# Mutations in an antibody Fv against a polyketide cyclase/dehydrase

The target is a polyketide cyclase/dehydrase from Bacteroidota.

Target sequence: MIATFFIYEQFEYDTNRTRNKNIGDMNIPINKNAPVQSSFNIYIDAPKEKVWGLLTNINDWPNWQSDITQAILNQDLGEGVAFKWKAGGLSFNSQIHTMIPEEKLGWTGNTIGAKAIHNWFLSSAGKGTEVYVEESLQGVFPNLFTGYFQKNLDKGVQKNLMELKLVSEK

Starting Fv, numbered sequentially along each chain: VH: QVQLVESGGVVVQPGGSLRLSCAASGFTFSDYSMHWVRQAPGKGLEWVSLILRHFNIEHYSDSVKGRFTISRDNSKNSLYLQMNSLRTEDTALYYCAKAEQTPSGQYYIDAWGQGTLVTVSS VL: QSVLTQPPSASGTPGQRVTISCSGSSAIIGDYNVNWYQHLPGTAPKLLIYSNNKRPSGVPDRFSGSKSGTSASLAISGLQSEDEADYYCAAQEGNINWVFGGGTKLTVL

In silico complex, binder last:
Amino acid sequence: MIATFFIYEQFEYDTNRTRNKNIGDMNIPINKNAPVQSSFNIYIDAPKEKVWGLLTNINDWPNWQSDITQAILNQDLGEGVAFKWKAGGLSFNSQIHTMIPEEKLGWTGNTIGAKAIHNWFLSSAGKGTEVYVEESLQGVFPNLFTGYFQKNLDKGVQKNLMELKLVSEK
Amino acid sequence: QVQLVESGGVVVQPGGSLRLSCAASGFTFSDYSMHWVRQAPGKGLEWVSLILRHFNIEHYSDSVKGRFTISRDNSKNSLYLQMNSLRTEDTALYYCAKAEQTPSGQYYIDAWGQGTLVTVSS
Amino acid sequence: QSVLTQPPSASGTPGQRVTISCSGSSAIIGDYNVNWYQHLPGTAPKLLIYSNNKRPSGVPDRFSGSKSGTSASLAISGLQSEDEADYYCAAQEGNINWVFGGGTKLTVL
């Protein structure tokens, strides 16, 4: 219970944080030393308020994300809040580490043999929204099966953003 | 009409530094991801680096990572490549390039400049 | 190894059909679109084909592209003397990296 509150990357946090110089701070950046990393960006022809609402409505994720079979959030979303979800036959325990409305959403995720950091960025771009996502995967399974996880992560972040675009532009 | 004009290529010694510039016109520069691609004498095209639109996320080929820095200034419609710790194998014609994104989300380069020649020799 | 492989050269006579191949892994050609560039030395490279088989405006329909499995092809029908150039296939490798084939020098005899 109290231990989930301490999921931050303890070693890298202590003195200096390394950040992308053109992206604002996340409480937990992706692990640049992880064996598997990916990112993707896309323009969505919808206001960022709508895109944010769809992204943060976690209980509705199975209705527009085709790989997600279950998503459960039992309280109002915010930093430190935990949620559970299932995708690709795997179960994930996740916790929000960063939430800046309409701009930034970040969470950590744990599943058997792997640990993930997901960082989403939104900004206005004309009448629409530019979305950038970066993710890192680490653990026993990403280390052992790096090629498999890299291929699946690349496709997964692309698919996530494409499906968000489709549901947002409806 | 899209135009990309590179400049700054000169002869430099190994270990030296050099900054390339690319002036863009004919499109809304801030809406597009931008690349550097190079061609060494007698060789094919080699991707060097990209910078994404909006968030300015940078990616580098392994051959230049840690030595080169890509940047952009959207107010000046300009792309830059700062090259440090230059090696003789960095001798090449350097092209500025503009990327497009397909409806399926994949990228391709759709426009190129004429290139600027960097020669790294003693 | 994530390499796009092209024959180093190709040739044909005016009016013939020439095909240039591009081979790669499933992690590149299988999963990502293949694009083709024409490069006349001393000029900027030019996009010929994007998304495997699509032509941008201004590219003649005698240029065509295709992809099957881990191989892609550029075909030039009705070969003309101005088609003498270097030709490169290109694709993303994952979401972060970009690769070009080694290039094919086409000679029009």

All structures and changes in binding described here were computed, and none was checked by measurement.

## Heavy-chain F to I at position 55

The first candidate changed heavy-chain F to I at position 55 in CDR-H2, where the ring lay against target I23, F121, L122, S123, E130, V131 and Y132. The mutation was predicted to weaken binding, and the starting design remained the running best. The isoleucine no longer reached I23, L122 or V131, so it probably covered this strand surface less well.

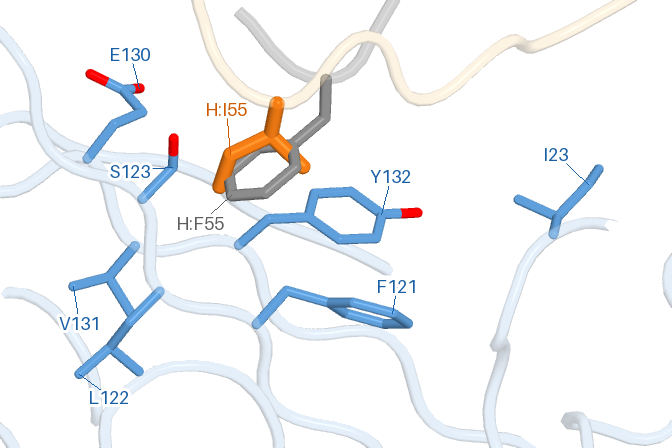
Heavy-chain F to I at position 55 beside target I23, F121 and Y132, with the old side chain gray, the new one orange and target residues blue. Throughout, dashed lines are the polar contacts of just the one model drawn; the description keeps to bonds found in a majority of the models.

## Light-chain I to Q at position 96

Light-chain I96 in CDR-L3, which rested against target S38, became Q. Predicted affinity increased, making this the running best. The glutamine only grazed target Q37, S38 and S39, and heavy-chain I57 lost contact with target I23. An amide may suit this polar stretch better than a hydrocarbon, although no new bond explained the gain.

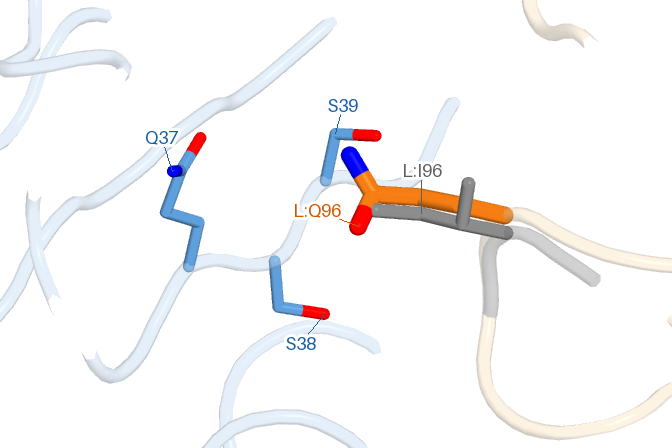
Light-chain I to Q at position 96, with target Q37, S38 and S39.

## Light-chain D to N at position 31

In CDR-L1, light-chain D31 formed salt bridges with K151 and K155 on a target helix. With N in its place, predicted affinity was about the same, and the running best stood.

The asparagine hydrogen-bonded to the target K151 backbone, and the pose shifted. Heavy-chain Q106 and light-chain Y32 engaged target Q158, while light-chain N95 lost hydrogen bonds to target S38, S39 and D154. The new contacts may have offset the lost ones.

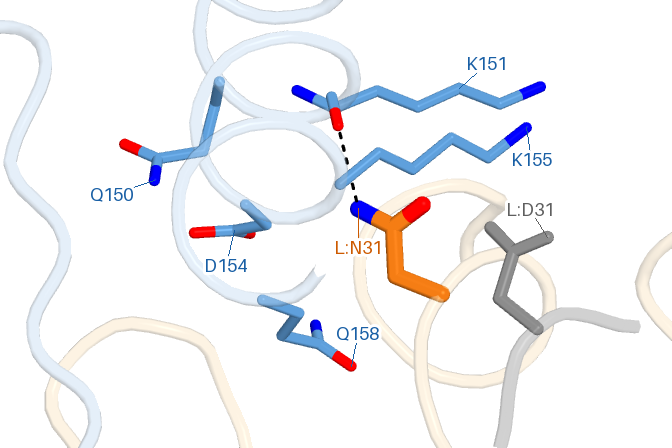
Light-chain D to N at position 31, with target K151, D154 and K155.

## Heavy-chain R to Y at position 53

This candidate replaced heavy-chain R53 in CDR-H2, a salt-bridge partner of target E130, with Y. It scored far below the running best and was dropped. The complex could not be modelled reliably, so the cause was uncertain, but a rigid ring may fit poorly beside that acid.

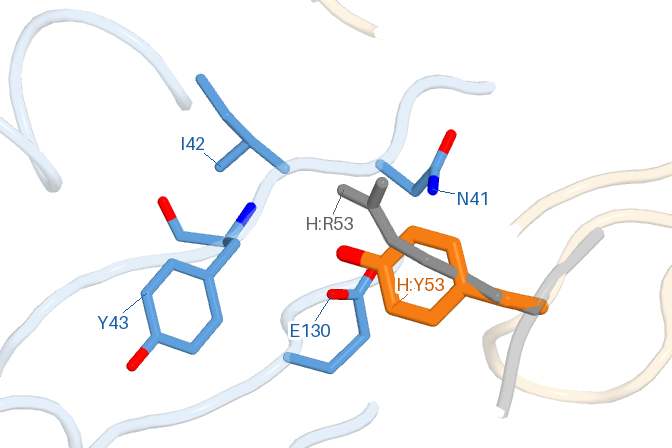
Heavy-chain R to Y at position 53, laid onto the earlier pose, with target Y43 and E130.

## Light-chain N to K at position 95

Light-chain N95 in CDR-L3 linked a target strand and helix through hydrogen bonds to S38, Q158 and the backbones of S39 and D154. Changing it to K was predicted to weaken binding greatly, and the mutation was discarded. No dependable placement emerged. A long, charged side chain probably could not settle where the compact amide had.

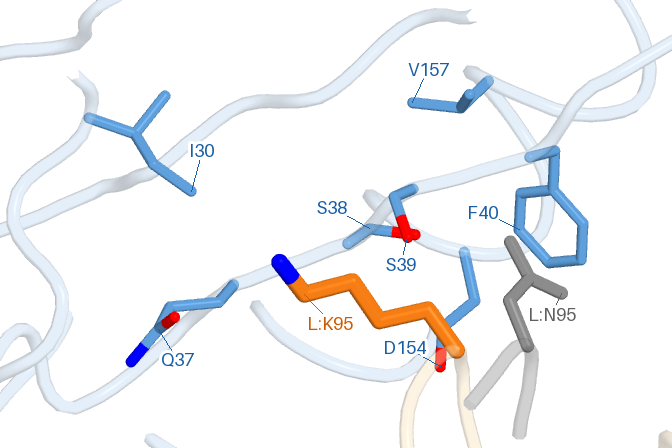
Light-chain N to K at position 95, with target S38, S39, F40 and D154.

## Heavy-chain F to S at position 55

Heavy-chain F55, spread over the target surface around F121 and Y132, was next changed to S. Predicted affinity fell sharply, and F stayed. The binding arrangement was uncertain, but serine presumably offered too little nonpolar surface to cover these aromatic residues.

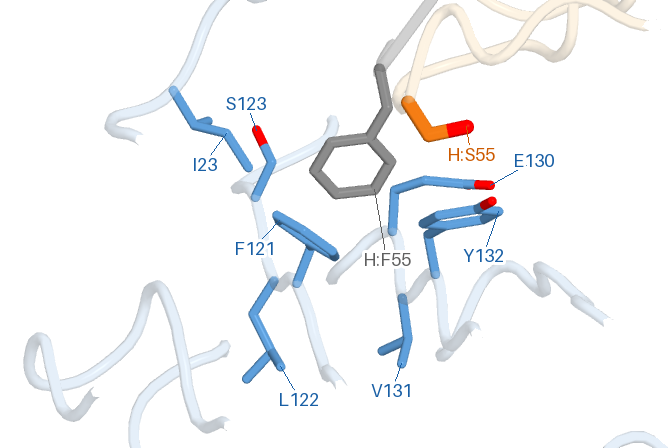
Heavy-chain F to S at position 55, laid onto the earlier pose, with target F121, S123 and Y132.

## Heavy-chain R to L at position 53

Here L replaced heavy-chain R53, the residue paired with target E130. The candidate was predicted to bind far more weakly and was set aside. Leucine only brushed E130, although heavy-chain H59 gained a hydrogen bond to target S39. A bulky nonpolar group beside a carboxylate may hinder its solvation while offering nothing in return.

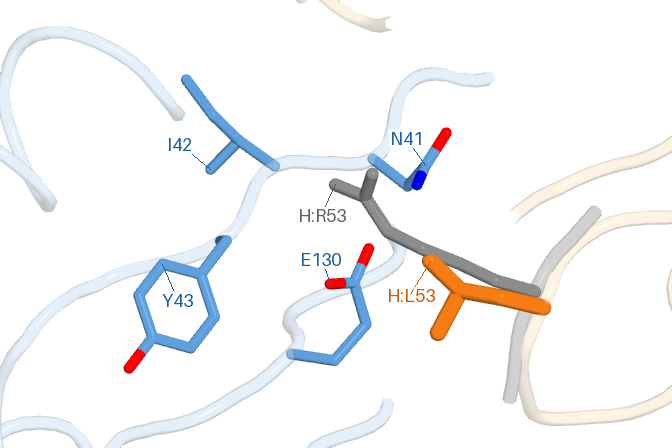
Heavy-chain R to L at position 53, with target N41, Y43 and E130.

## Heavy-chain P to D at position 103

Heavy-chain P103 in CDR-H3 made only glancing contact with the helical target residues M162 and K165. A change to D was predicted to strengthen binding and entered the running best. The aspartate merely skimmed M162, so direct contacts did not explain the result. Altered loop flexibility or a distant attraction to K165 were possibilities.

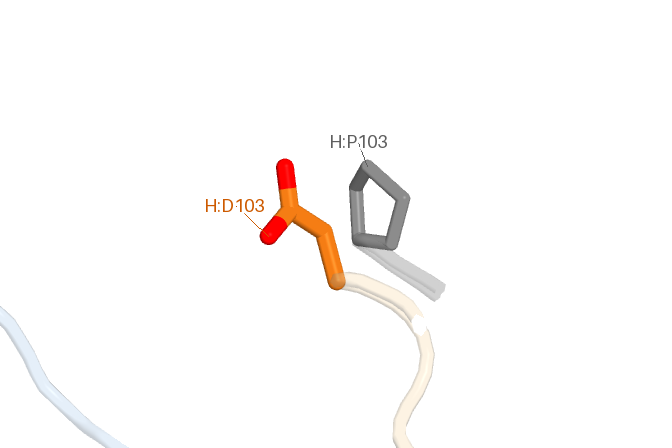
Heavy-chain P to D at position 103, with no target residue close enough to be drawn.

## Heavy-chain R to S at position 53

Heavy-chain R53, still paired with target E130, became S. The candidate scored about level with the running best, so R was retained. Serine made no lasting target contact. Light-chain Y32 and N95 gained hydrogen bonds to target Q158, and heavy-chain F55 lost touch with target I23.

The salt bridge thus appeared dispensable. Y and L may have suffered more from their hydrophobic bulk than from the missing charge, though both were tested before heavy-chain D103 was present.

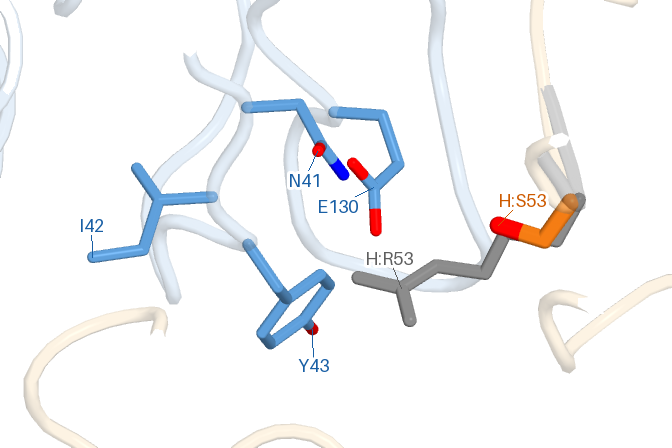
Heavy-chain R to S at position 53, with target N41, Y43 and E130.

## Heavy-chain D to E at position 103

Heavy-chain D103, at the fringe of target M162, was lengthened to E. Predicted affinity hardly moved, and D was kept. Glutamate likewise only grazed M162, while heavy-chain F55 lost its contact with target I23. The length of the acid seemed to matter little.

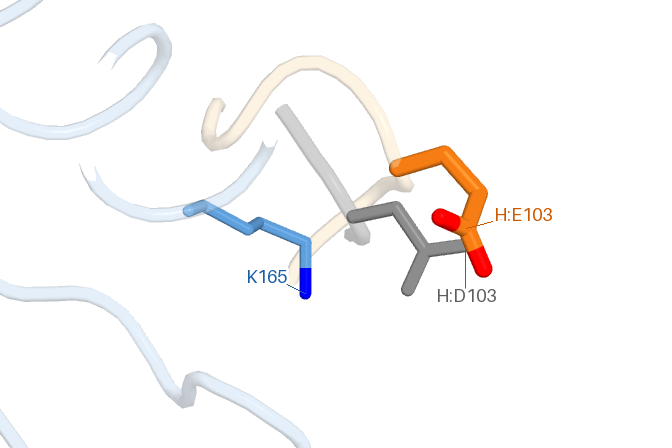
Heavy-chain D to E at position 103, with target K165.

## Heavy-chain R to Y at position 53, D to N at 103 and S to D at 104

This candidate combined heavy-chain R to Y at position 53, D to N at position 103 and S to D at position 104. R53 had paired with target E130, D103 had skimmed target M162, and S104 had skimmed target Q158 and M162. Predicted affinity decreased steeply, and none was adopted.

Heavy-chain Y53 hydrogen-bonded to target E130, N103 met target K165, and D104 met target M162. Meanwhile heavy-chain F55 lost target I23 and L122, and light-chain Q96 lost target S38. The tyrosine was a plausible cause given its earlier result, but the mutations could not be separated.

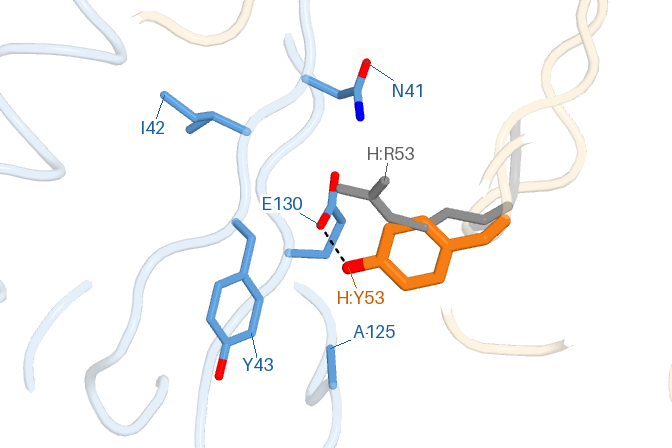
Heavy-chain R to Y at position 53, with target Y43, A125 and E130.

## Light-chain Y to I at position 32

Light-chain Y32 in CDR-L1, which lightly touched target D154, was changed to I. The result scored below the running best, so Y remained. Isoleucine held no stable contact, and the pose shifted. Heavy-chain Y107 gained a hydrogen bond to target E130, but light-chain N95 lost those to target S38 and D154. The tyrosine may have helped position the light chain despite its slight direct contact.

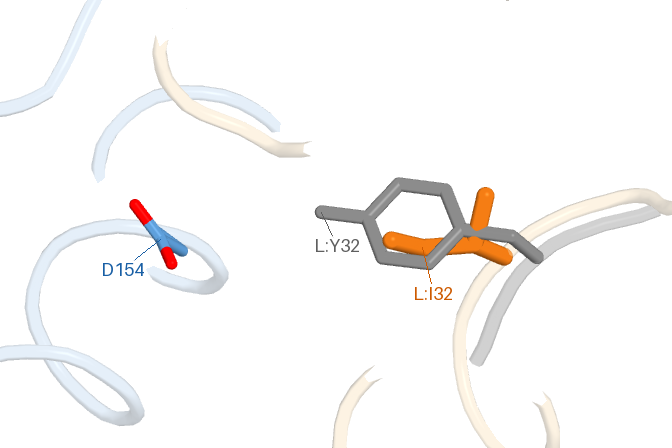
Light-chain Y to I at position 32, with target D154.

## Heavy-chain I to L at position 57 and D to V at 103, light-chain N to K at 95

Heavy-chain I57 in CDR-H2, against target Y132, became L, and heavy-chain D103, near target M162, became V. Light-chain N95, hydrogen-bonded to target S38, S39 and D154, became K. The combination was predicted to bind much more weakly and was not kept. It yielded no trustworthy structure. The lysine had behaved similarly alone, so little could be learned about the other mutations.

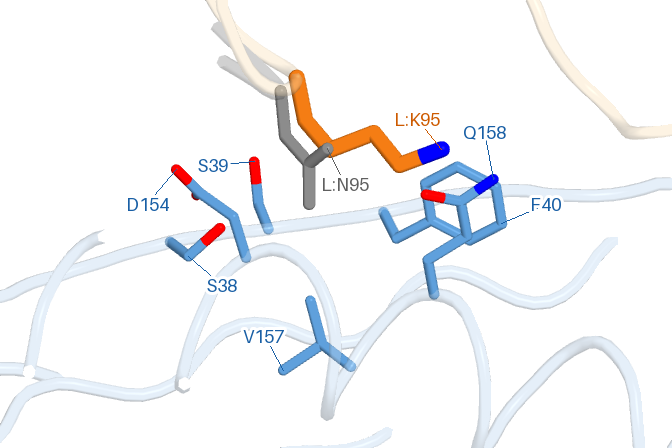
Light-chain N to K at position 95, laid onto the earlier pose, with target S38, S39, D154 and Q158.

## Heavy-chain L to Y at position 52

Heavy-chain L52 in CDR-H2 nestled against N41 and Y132 on the target strands. Replacing it with Y caused a large decrease in predicted affinity, leaving the running best unchanged. The model could not place the Fv with confidence. The larger ring may have been too much for the available space.

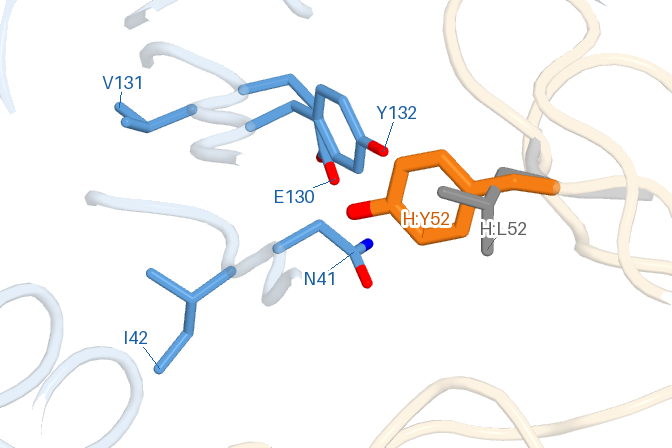
Heavy-chain L to Y at position 52, laid onto the earlier pose, with target N41 and Y132.

## Heavy-chain F to W at position 55 and Y to W at 107, light-chain N to L at 95

Heavy-chain F55, on the patch around target F121 and Y132, became W, as did heavy-chain Y107 in CDR-H3, which hydrogen-bonded to target N41. Light-chain N95, bonded to target S38, S39 and D154, became L. This candidate scored far below the running best and went no further.

Heavy-chain W55 kept the old ring's contacts. Heavy-chain W107 leaned on target N41 and light-chain L95 on target S39, F40 and D154, both without hydrogen bonds. Covering polar groups without pairing them may have been costly, although no mutation was isolated.

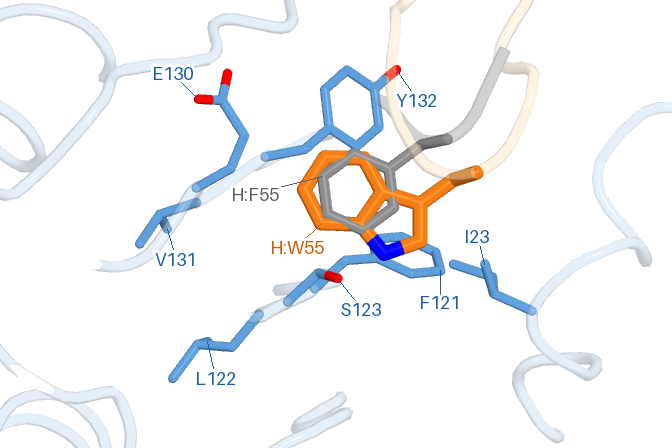
Heavy-chain F to W at position 55, with target I23, F121 and Y132.

## Heavy-chain F to I at position 55, I to K at 57 and Y to Q at 107

The heavy chain received F to I at position 55, I to K at position 57 and Y to Q at position 107. F55 had covered the patch around target F121, I57 had touched target Y132, and Y107 had hydrogen-bonded to target N41. Together the mutations were predicted to strengthen binding, and all entered the running best.

Heavy-chain I55 contacted target F121, S123 and Y132. Heavy-chain K57 lay along target F121 and Y132 and formed a salt bridge with E134, while heavy-chain Q107 preserved the bond to target N41. Heavy-chain H59 and light-chain Y32 gained hydrogen bonds to target Y132 and Q158, respectively, and light-chain N95 lost those to target S38 and D154.

Since I55 alone had lowered predicted affinity, its surroundings seemed to matter. The long K57 side chain may have supplied aromatic contact that offset the smaller residue, but the credit belonged to the set.

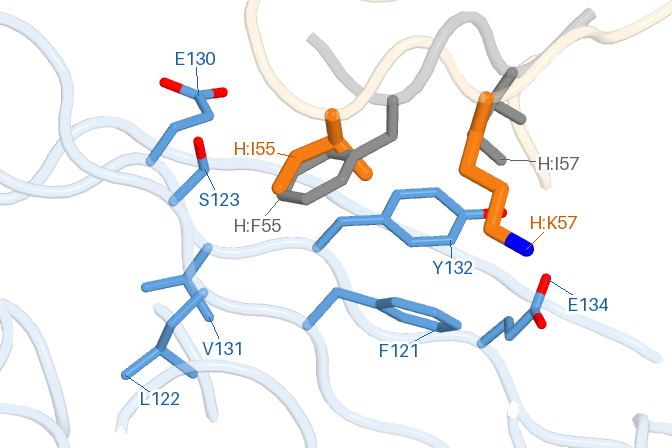
Heavy-chain F to I at position 55 and I to K at position 57, with target F121, Y132 and E134.

## Heavy-chain K to M at position 57

Heavy-chain K57, touching target F121 and Y132 and paired with E134, was changed to M. Predicted affinity was essentially unchanged, and K stayed. Methionine kept the aromatic contacts without the salt bridge, suggesting that a long, flexible side chain mattered more than charge.

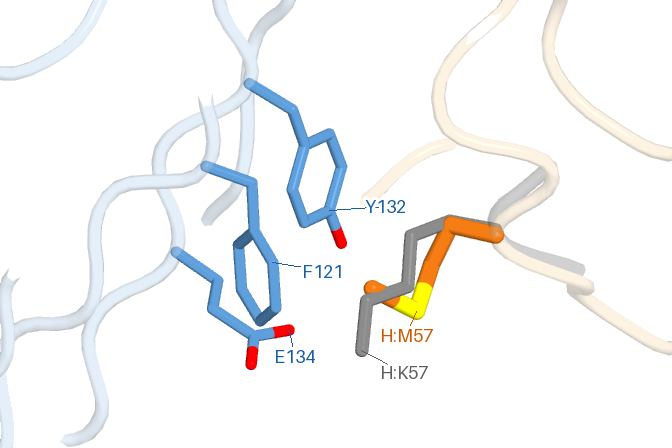
Heavy-chain K to M at position 57, with target F121, Y132 and E134.

## The final design

The overall best carried heavy-chain I55, K57, D103 and Q107 with light-chain Q96. It was predicted to bind far more tightly than the starting Fv, with a confidently modelled interface.

Final sequence: VH: QVQLVESGGVVVQPGGSLRLSCAASGFTFSDYSMHWVRQAPGKGLEWVSLILRHINKEHYSDSVKGRFTISRDNSKNSLYLQMNSLRTEDTALYYCAKAEQTDSGQQYIDAWGQGTLVTVSS VL: QSVLTQPPSASGTPGQRVTISCSGSSAIIGDYNVNWYQHLPGTAPKLLIYSNNKRPSGVPDRFSGSKSGTSASLAISGLQSEDEADYYCAAQEGNQNWVFGGGTKLTVL

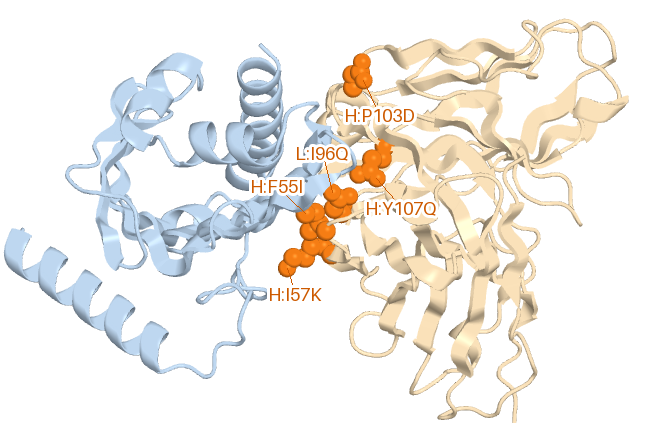
The final complex, with the target pale blue, the binder pale orange and side chains that differ from the start as orange spheres.

## What the predictions favored

On the target strands, the predictions favored nonpolar coverage of F121 and Y132 by CDR-H2. At heavy-chain position 55, F served, as did I when accompanied by heavy-chain K57 and Q107, whereas S did not. Heavy-chain position 57 accepted a long K or M, and position 52 favored L over the bulkier Y. Beside target E130, heavy-chain position 53 tolerated R or small, polar S, while Y and L were strongly disfavored.

The target strand from Q37 to N41 favored polar partners. In the final model, heavy-chain Q101 and Q107 and light-chain Q96 hydrogen-bonded to target N41, and light-chain N95 to target S39. Every candidate that replaced that compact asparagine with K or L scored far lower, although L was tested only in combination.

Along the helical surface, light-chain Y32, finally bonded to target Q158, was preferred over I. Light-chain position 31, near target K155, accepted D or N, and heavy-chain position 103 favored an acid over the original proline. Overall, the predictions favored well-fitted side chains and satisfied polar groups over any single salt bridge, and argued against adding hydrophobic bulk beside the target's polar residues.